Side-chain swaps in a minibinder for GDP-mannose 4,6-dehydratase

The target, GDP-mannose 4,6-dehydratase from Brevundimonas: MITGSTGFVGRRLSRRLRDALPAGSRLVAAGHSGAPNQQGLSEIQIDLEDGASVAAAVAEVRPDLVIHLAARASVGQAIRTAGTTWAVNFGGSLALARAMATHTPDATLLYASSSEVYGGAFGDFPVSEDTVPEPLTAYARSKLAAEMMFADVLDSCKLIVARPSNQGGAGQDPRFVLPSFAEQIRAGAAEIHVGNLSAKRDFLHVDDAIDAYMSLIAAAPTLPERSVFNIASGIPRVISDLLDRLLELSGSQASVVVDPARLRPLDIPMACVDARRLSETTGWRPTRTLDQMLRDVLADAAVASA

The starting binder, 78 residues long: DLERAVDNLFDVTDDYEDFVDRYYYRGDDDDDDEDDARRHVRRFERNLRRAVRDVVKALGPRNAYRVIQELERAGRRR

Co-folded model of the target and the binder:
């Protein structure tokens, strides 16, 4: 059962699982009723703000594996209220955990947390999973609290916590930095309006992130009852270098203009994540190039075809 | 009860947000402040873990659904 199955990661992971699972396997998309099902999956309605809907879904499906991707994202959605962010990311997760402990005590949960939990712990070196989280936002705190809650409530269920870094690829929400640049370029803008260009961030091709989730699912029988994995490239990228490459690949002659409204009061100089635990445990490694990711963001088949 | 456990969860996060505002947004990287910051972070981790457990205990096995409404309520006051 997959929550968030129609999202940027979820639709790709759903497709990969449909194609990789043995004959007779049941793959269920758990999501909001208004979301399009382009993979032709079995569906069940779930609302993370309605705990009864979460419990009903688990009781009906009785999954062996739950992949919990659905969350209120940090971008654009976390601005509304801390209460709404906590209700979805923590409250909805608690309803899920209770339902699994009750109806599917032998199941595995793969939980998509975030590398944003590290927050103030980011420094001059990539952070490992042994780093004490220093969350700086309501989103990051709600995700960390959900990690703690799952570890406690899921009793006999196996828990795999994934802490992914930034991802890039076609169809990403244009409120994220790379698709924001690509949207302005595709619009033929003479000026690309930007925030902090000197920041360094870890970007992973979305399909390399899908490979990471698939590797964790395959390894799950041999993993400890509780485990935590960063999912990242491990390579810090300067935002200005990414924009320069997008302009070069697109053939755009746009100039770059810093917009003070796009600057944040707190902007961590470098946020980079160490994924060696994942690689050493599963044999996973990224195989797509930065240029491949940037070309996919520019092409953006979902946005370009609309 | 559940209302008190959720209110305490937000009190723990408020105390930490006040620290984040002092240390990261109003920005002083003094060495004494850095050691004090590490102590605040470790205290937050312990207090958050305890507050999470208290919310779980207050729900009991039959009332997990009320937590979402209490989180929405308590978060609106902030």
């Amino acid at each position: 059962m997959i929550t968030g199955s129609t999202g940027f990661v979820g639709r790709r992971l759903s497709r990969r699982l449909r194609d990789a699972l043995p004959a007779g396997s049941r793959l269920v998309a758990a999501g909001h009723s208004g979301a399009p099902n382009q993979q032709g999956l079995s569906e069940i309605q779930i609302d993370l703000e309605d705990g009864a809907s979460v419990a009903a879904a688990v009781a009906e499906v009785r999954p062996d594996l739950v992949i919990h991707l659905a969350a209120r994202a940090s971008v654009g959605q976390a601005i509304r209220t801390a209460g709404t962010t906590w209700a979805v990311n923590f409250g909805g997760s608690l309803a899920l955990a209770r339902a699994m402990a009750t109806h599917t005590p032998d199941a595995t949960l793969l939980y998509a947390s975030s590398s944003e939990v590290y927050g103030g712990a980011f420094g001059d070196f990539p952070v490992s999973e042994d780093t004490v989280p220093e969350p700086l936002t309501a989103y990051a705190r709600s995700k960390l609290a959900a990690e703690m809650m799952f570890a406690d409530v899921l009793d006999s269920c196996k828990l795999i916590v994934a802490r992914p870094s930034n991802q890039g690829g076609a169809g990403q929400d244009p409120r994220f930095v790379l698709p924001s640049f690509a949207e302005q370029i595709r619009a033929g803008a003479a000026e690309i309006h930007v925030g902090n260009l000197s920041a360094k961030r870890d970007f992973l091709h979305v399909d390399d992130a899908i490979d990471a989730y698939m590797s964790l699912i395959a390894a799950a029988p041999t993993l400890p009852e509780r485990s935590v994995f960063n999912i990242a490239s491990g390579i810090p990228r300067v935002i200005s270098d990414l924009l320069d490459r997008l302009l070069e690949l697109s053939g755009s002659q746009a100039s770059v203009v810093v917009d003070p409204a796009r600057l944040r009061p707190l902007d961590i100089p470098m946020a980079c994540v160490d994924a060696r635990r994942l690689s050493e445990t599963t044999g996973w490694r990224p195989t797509r190039t930065l240029d491949q990711m940037l070309r996919d963001v520019l092409a953006d088949a979902a946005v370009a075809s609309a | 009860d559940l209302e008190r456990a959720v209110d305490n969860l937000f009190d723990v996060t408020d105390d930490y947000e006040d620290f984040v505002d002092r240390y990261y947004y109003r920005g002083d990287d003094d060495d004494d402040d850095e050691d004090d910051a590490r102590r605040h972070v470790r205290r937050f981790e312990r207090n958050l873990r305890r507050a999470v457990r208290d919310v779980v205990k207050a729900l009991g096995p039959r009332n997990a659904y009320r937590v979402i409404q209490e989180l929405e309520r308590a978060g609106r006051r902030r």

The binder laid three helices across a site of helices and loops. On the target, Trp86, Phe90, Leu94, Leu144, Met148 and Met149 offered nonpolar surface, while Glu49, Arg98, Glu134, Arg141 and Asp152 supplied charge. All structures and outcomes here came from computation, and none was measured in an experiment. Each design was built from, and compared with, the incumbent, the top-ranked binder at that point.

1. Arg49Met with Val56His ranked far worse. In the binder's second helix, Arg49 had rested against the target's Met148, while Val56 touched the target's Val153 and hydrogen-bonded through its backbone to Arg98. The variant could not be placed reliably. A bulkier, polar histidine may have fitted poorly beside Val153, but either swap could have been responsible.

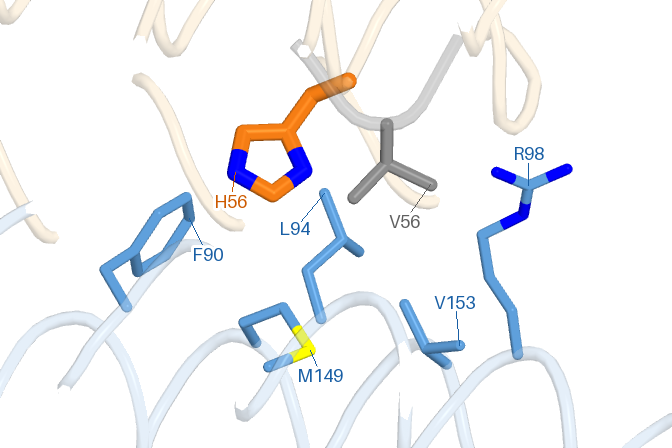
Val56His near the target's Arg98, Met149 and Val153, with the old side chain gray, the new one orange and target residues blue. The close-ups each come from a single predicted structure, whose polar contacts are dashed; the text goes by what most predictions agree on, which may be fewer bonds.

2. Ala64Val, Val67Leu and Glu72Trp were together predicted to be very harmful. All three enlarged side chains in the third helix, where Ala64 had made no lasting contact, Val67 met the target's Leu94, and Glu72 lay by the target's Ala87 and Glu49. Crowding was a plausible cause, though no dependable binding position emerged to check it against.

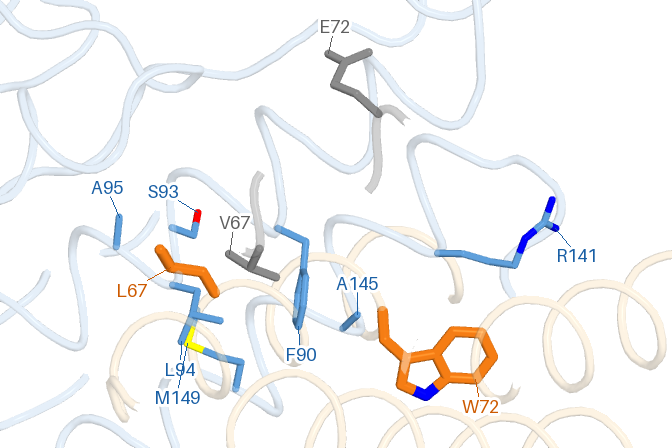
Glu72Trp and Val67Leu overlaid on the earlier pose, with the target's Phe90, Leu94 and Ala95.

3. With Val56Glu and Gly75Gln, predicted affinity fell sharply. The first swap put a charge where the binder had touched the target's nonpolar Val153; the second added a side chain where glycine had grazed the target's Gly83. The binding arrangement became uncertain. As in design 1, a polar residue at position 56 was a suspect, but it had not been tried alone.

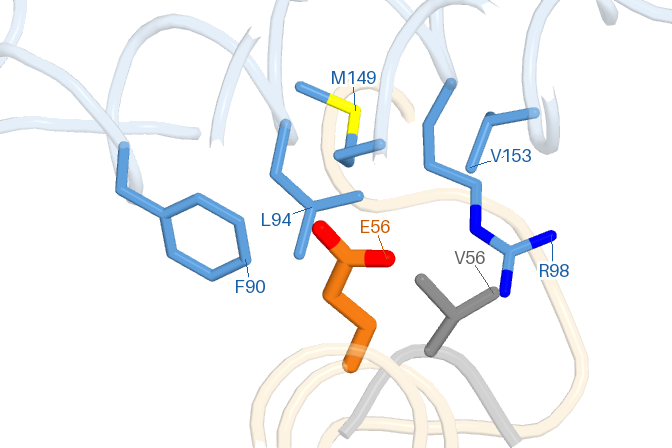
Val56Glu overlaid on the earlier pose, among the target's Leu94, Arg98 and Val153.

4. Val41Lys plus Phe44Tyr had a strongly negative predicted effect. In the second helix, Val41 had leaned on the target's Glu134, and Phe44 on its Pro135 and Arg141. Lysine could in principle pair with that glutamate, and tyrosine adds only a hydroxyl, yet no trustworthy complex resulted. The old contacts did not reveal why.

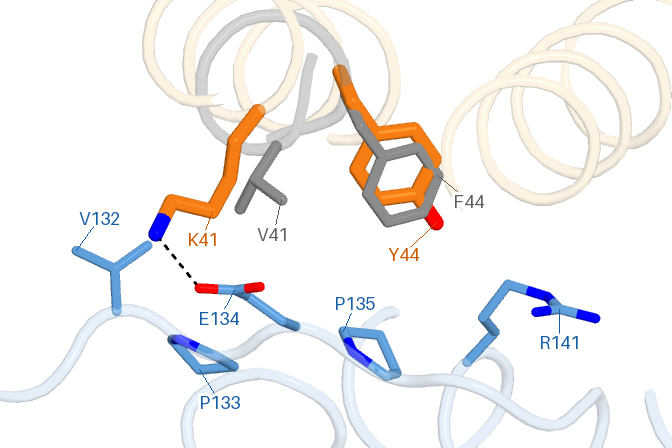
Val41Lys and Phe44Tyr beside the target's Glu134, Pro135 and Arg141.

5. After Glu17Leu, Tyr25Phe and Glu72Gln, predicted binding was much weaker. In the first helix, Glu17 had formed a salt bridge with the target's Arg141, and Tyr25 had covered its Pro265 and Leu266. Leucine cannot make that bridge, a loss that may have outweighed any relief from removing Glu72's charge near the target's Glu49. The variant's placement was too doubtful to tell.

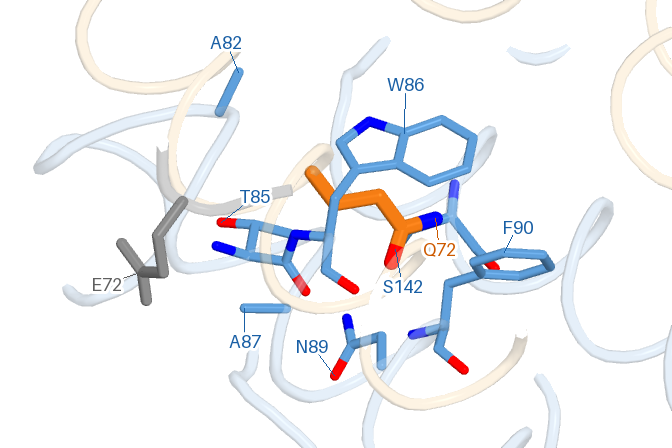
Glu72Gln overlaid on the earlier pose, with the target's Trp86, Ala87 and Phe90.

6. Glu45Ala, Leu48Phe and Arg49Glu, all in the second helix, ranked far below the incumbent. The binder's Phe48 kept leucine's contacts with the target's Leu144, Ala145 and Met148 and also reached Trp86 and Arg141. The new glutamate still touched Met148, while Ala45 lost a faint contact there. Elsewhere, Val56 gained the target's Met149, but Thr13 left its Trp86 and Tyr24 its Gly120. The larger ring may have displaced the first helix, though the charge reversal could also have mattered.

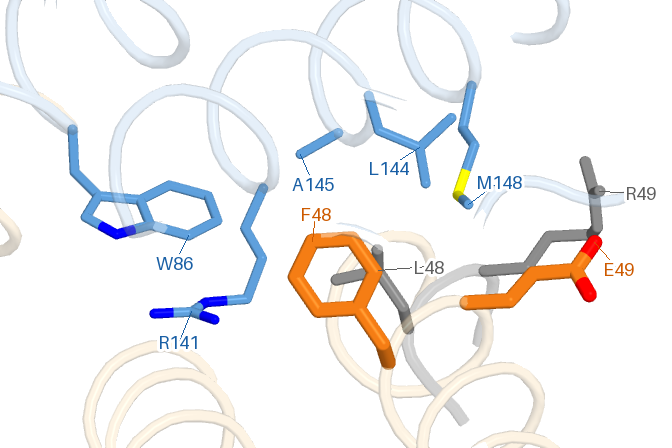
Leu48Phe and Arg49Glu with the target's Trp86, Arg141, Leu144, Ala145 and Met148.

7. Tyr65Gln with Glu72Leu was predicted to be helpful, and this design became the incumbent. In the third helix, Tyr65 had lain across the target's Gly51, Ala52 and Ala55; glutamine instead hydrogen-bonded to the backbone of the target's Glu49 and Gly51. Leu72 still met Ala87 on the target but no longer held a negative charge near Glu49. Both changes made chemical sense, and their shares could not be separated. Nearby, the bond to the target's Arg98 passed from Val56's backbone to Gly60's, and Ala64 replaced Leu59 against the target's Leu94.

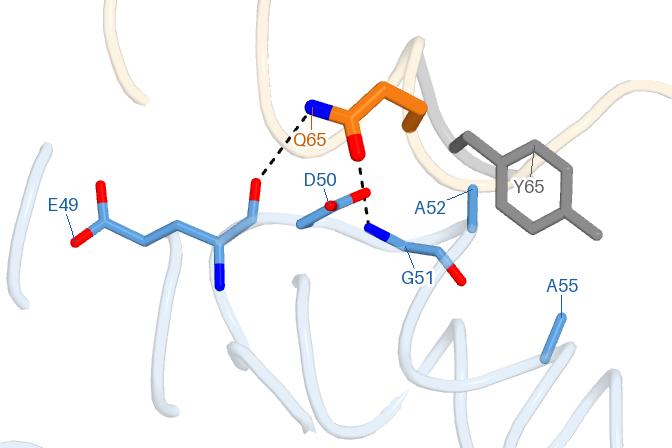
Tyr65Gln beside the target's Glu49, Gly51, Ala52 and Ala55.

8. Leu9Met and Leu72Phe were predicted to be harmless, with no clear gain, so neither was kept. In the first helix, Met9 retained the target's Trp86 and added Phe90. Phe72 spread beyond the target's Ala87 to Glu49, Gly83 and Thr84. There seemed to be room for both, but touching more surface did not improve the ranking.

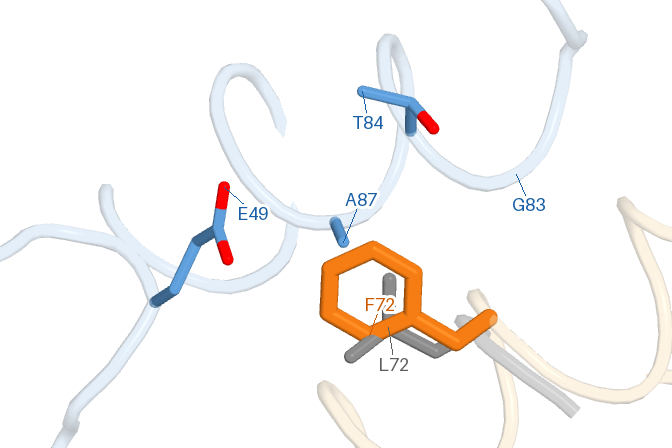
Leu72Phe with the target's Glu49, Gly83, Thr84 and Ala87.

9. Predicted affinity dropped steeply with Tyr25Ser, Arg49Tyr and Asn63Gln, and the binder had no convincing position on the target. Serine was probably too small to replace Tyr25's ring against the target's Pro265 and Leu266. Arg49 had also been in contact, with the target's Met148, whereas Asn63, in the loop before the third helix, had only skimmed its Gly51 and Ala52.

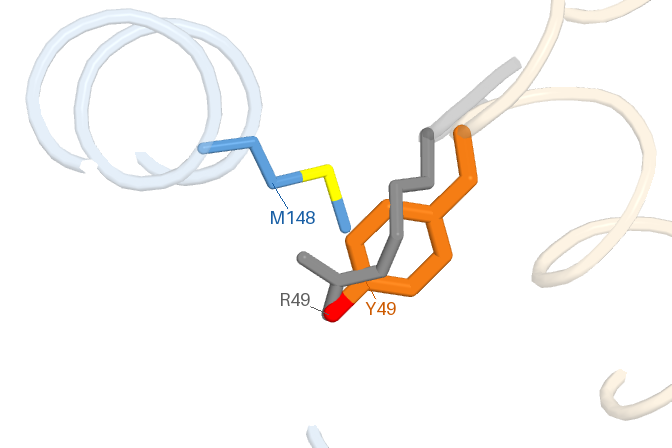
Arg49Tyr overlaid on the earlier pose, next to the target's Met148.

10. Tyr16Phe, Val20Thr and Leu71Ala ranked much worse. Tyr16 had only brushed the target, but Val20 had sat against its Leu136, and Leu71 against its Trp86 and Ala87. Making one nonpolar contact more polar and trimming another plausibly weakened both the first and third helices' hold, although the modelled complex was too uncertain to confirm this.

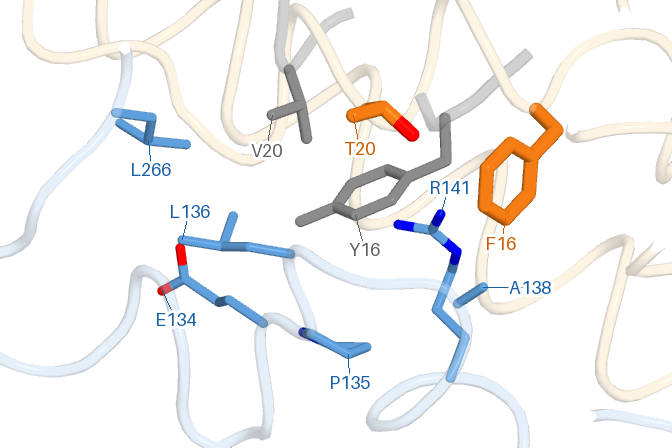
Tyr16Phe and Val20Thr overlaid on the earlier pose, near the target's Pro135, Leu136 and Arg141.

11. For Phe44Ile with Gln65Tyr, the predicted effect was heavily negative. Ile44 lost phenylalanine's hold on the target's Pro135 and Arg141, and the restored Tyr65 made no stable contact in place of glutamine's hydrogen bonds. The binder shifted, with Thr13, Tyr24 and Tyr25 leaving the target's Arg141, Leu136 and Pro265, respectively. Since the starting binder had accommodated Tyr65, the missing ring at position 44 seemed the likelier cause of the shift.

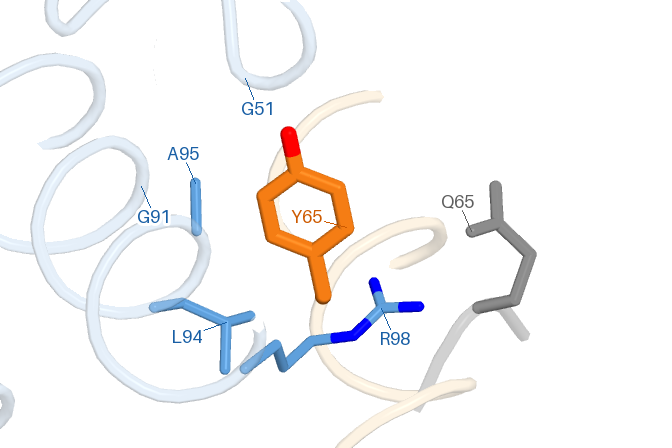
Gln65Tyr, with the old binder overlaid on the new pose, near the target's Gly51, Leu94 and Arg98.

12. Glu45Val, Asn63Pro and Arg66Asp raised predicted affinity, and all three were carried forward in a new incumbent. Val45, like the glutamate before it, only grazed the target around Val132 and Met148. Pro63 lightly touched the target's Arg98 instead of Gly51 and Ala52, and position 66 stayed out of steady contact. The binder's Leu59 gained Arg98, while Ala64 lost the target's Leu94. These small changes hardly explained the gain. Proline may have stiffened the loop, and aspartate often stabilizes a helix's first turn.

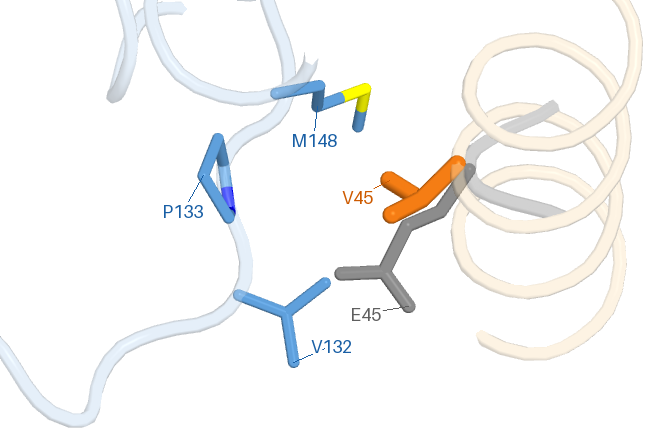
Glu45Val beside the target's Val132, Pro133 and Met148.

13. Thr13Asp, Val45Tyr and Leu72Tyr left predicted binding about the same, and the incumbent stayed. Asp13 kept threonine's contacts with the target's Trp86 and Arg141 and added a salt bridge to the latter. Tyr45 settled against the target's Val132, Pro133, Leu144 and Met148, and Tyr72 hydrogen-bonded to its Glu49. The cost of taking polar groups out of water may have offset these new interactions.

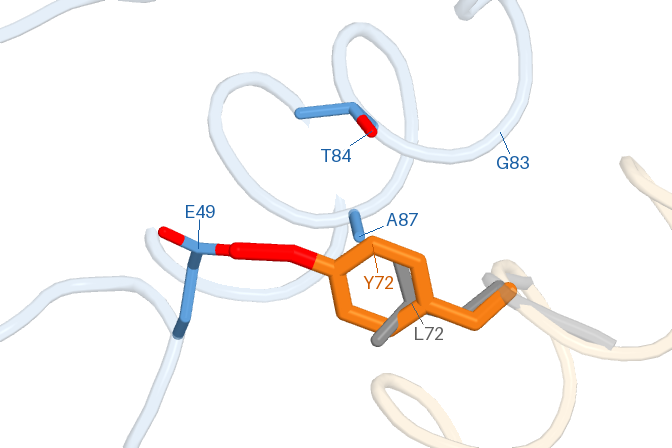
Leu72Tyr with the target's Glu49, Gly83, Thr84 and Ala87.

14. Phe10Leu, Thr13Met and Leu72Phe ranked worse and were not kept. Leu10 and Met13 both still touched the target's Trp86, but the binder's Leu9 lost it, while Ala64 regained the target's Leu94. Phe72 made the same contacts as in design 8, which had shown no net penalty, so disturbed packing around Trp86 was the more likely explanation.

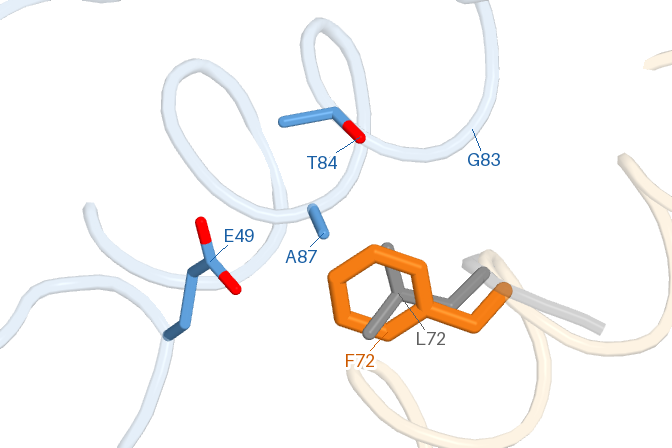
Leu72Phe alongside the target's Glu49, Gly83, Thr84 and Ala87.

Design 12 was the best overall and ranked far above the start, with a confidently predicted interface. It carried Glu45Val, Asn63Pro, Tyr65Gln, Arg66Asp and Glu72Leu.

Its sequence: DLERAVDNLFDVTDDYEDFVDRYYYRGDDDDDDEDDARRHVRRFVRNLRRAVRDVVKALGPRPAQDVIQELLRAGRRR

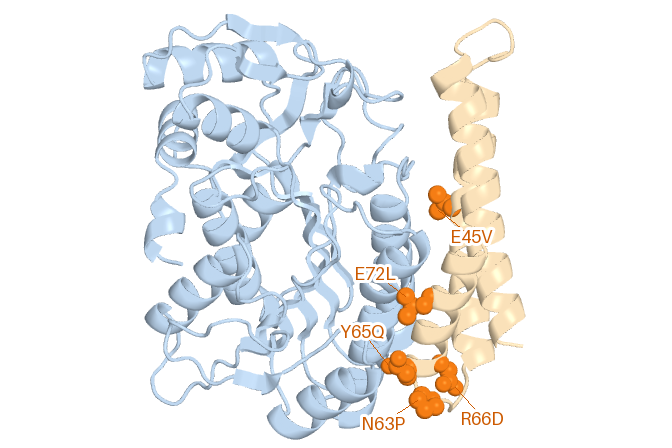
The whole final complex, with the target pale blue, the binder pale orange and side chains that differ from the start as orange spheres.

For this target, the predictions favored a broad nonpolar face. The binder's Leu9, Phe10 and Leu71 covered the target's Trp86, while Leu48, Val52 and Val56 followed its helix from Leu144 to Val153. Along the target's loops, the favored residues were Val20 at Leu136, Phe44 at Pro135 and Tyr25 at Pro265 and Leu266.

Polar partners completed the interface: Glu17 for the target's Arg141, Arg53 for its Asp152, Tyr24 for its Glu134, Gln65 for its backbone at Glu49 and Gly51, and the binder's loop backbone for Arg98. An uncharged leucine sufficed at binder position 72, and designs with rings there or at 45 brought no further gain.

The predictions argued against shrinking the nonpolar anchors, making position 56 polar, enlarging the binder's Leu48, or replacing its Glu17 or Arg49. Because every swap came with others, these remained cautions about combinations rather than verdicts on single residues.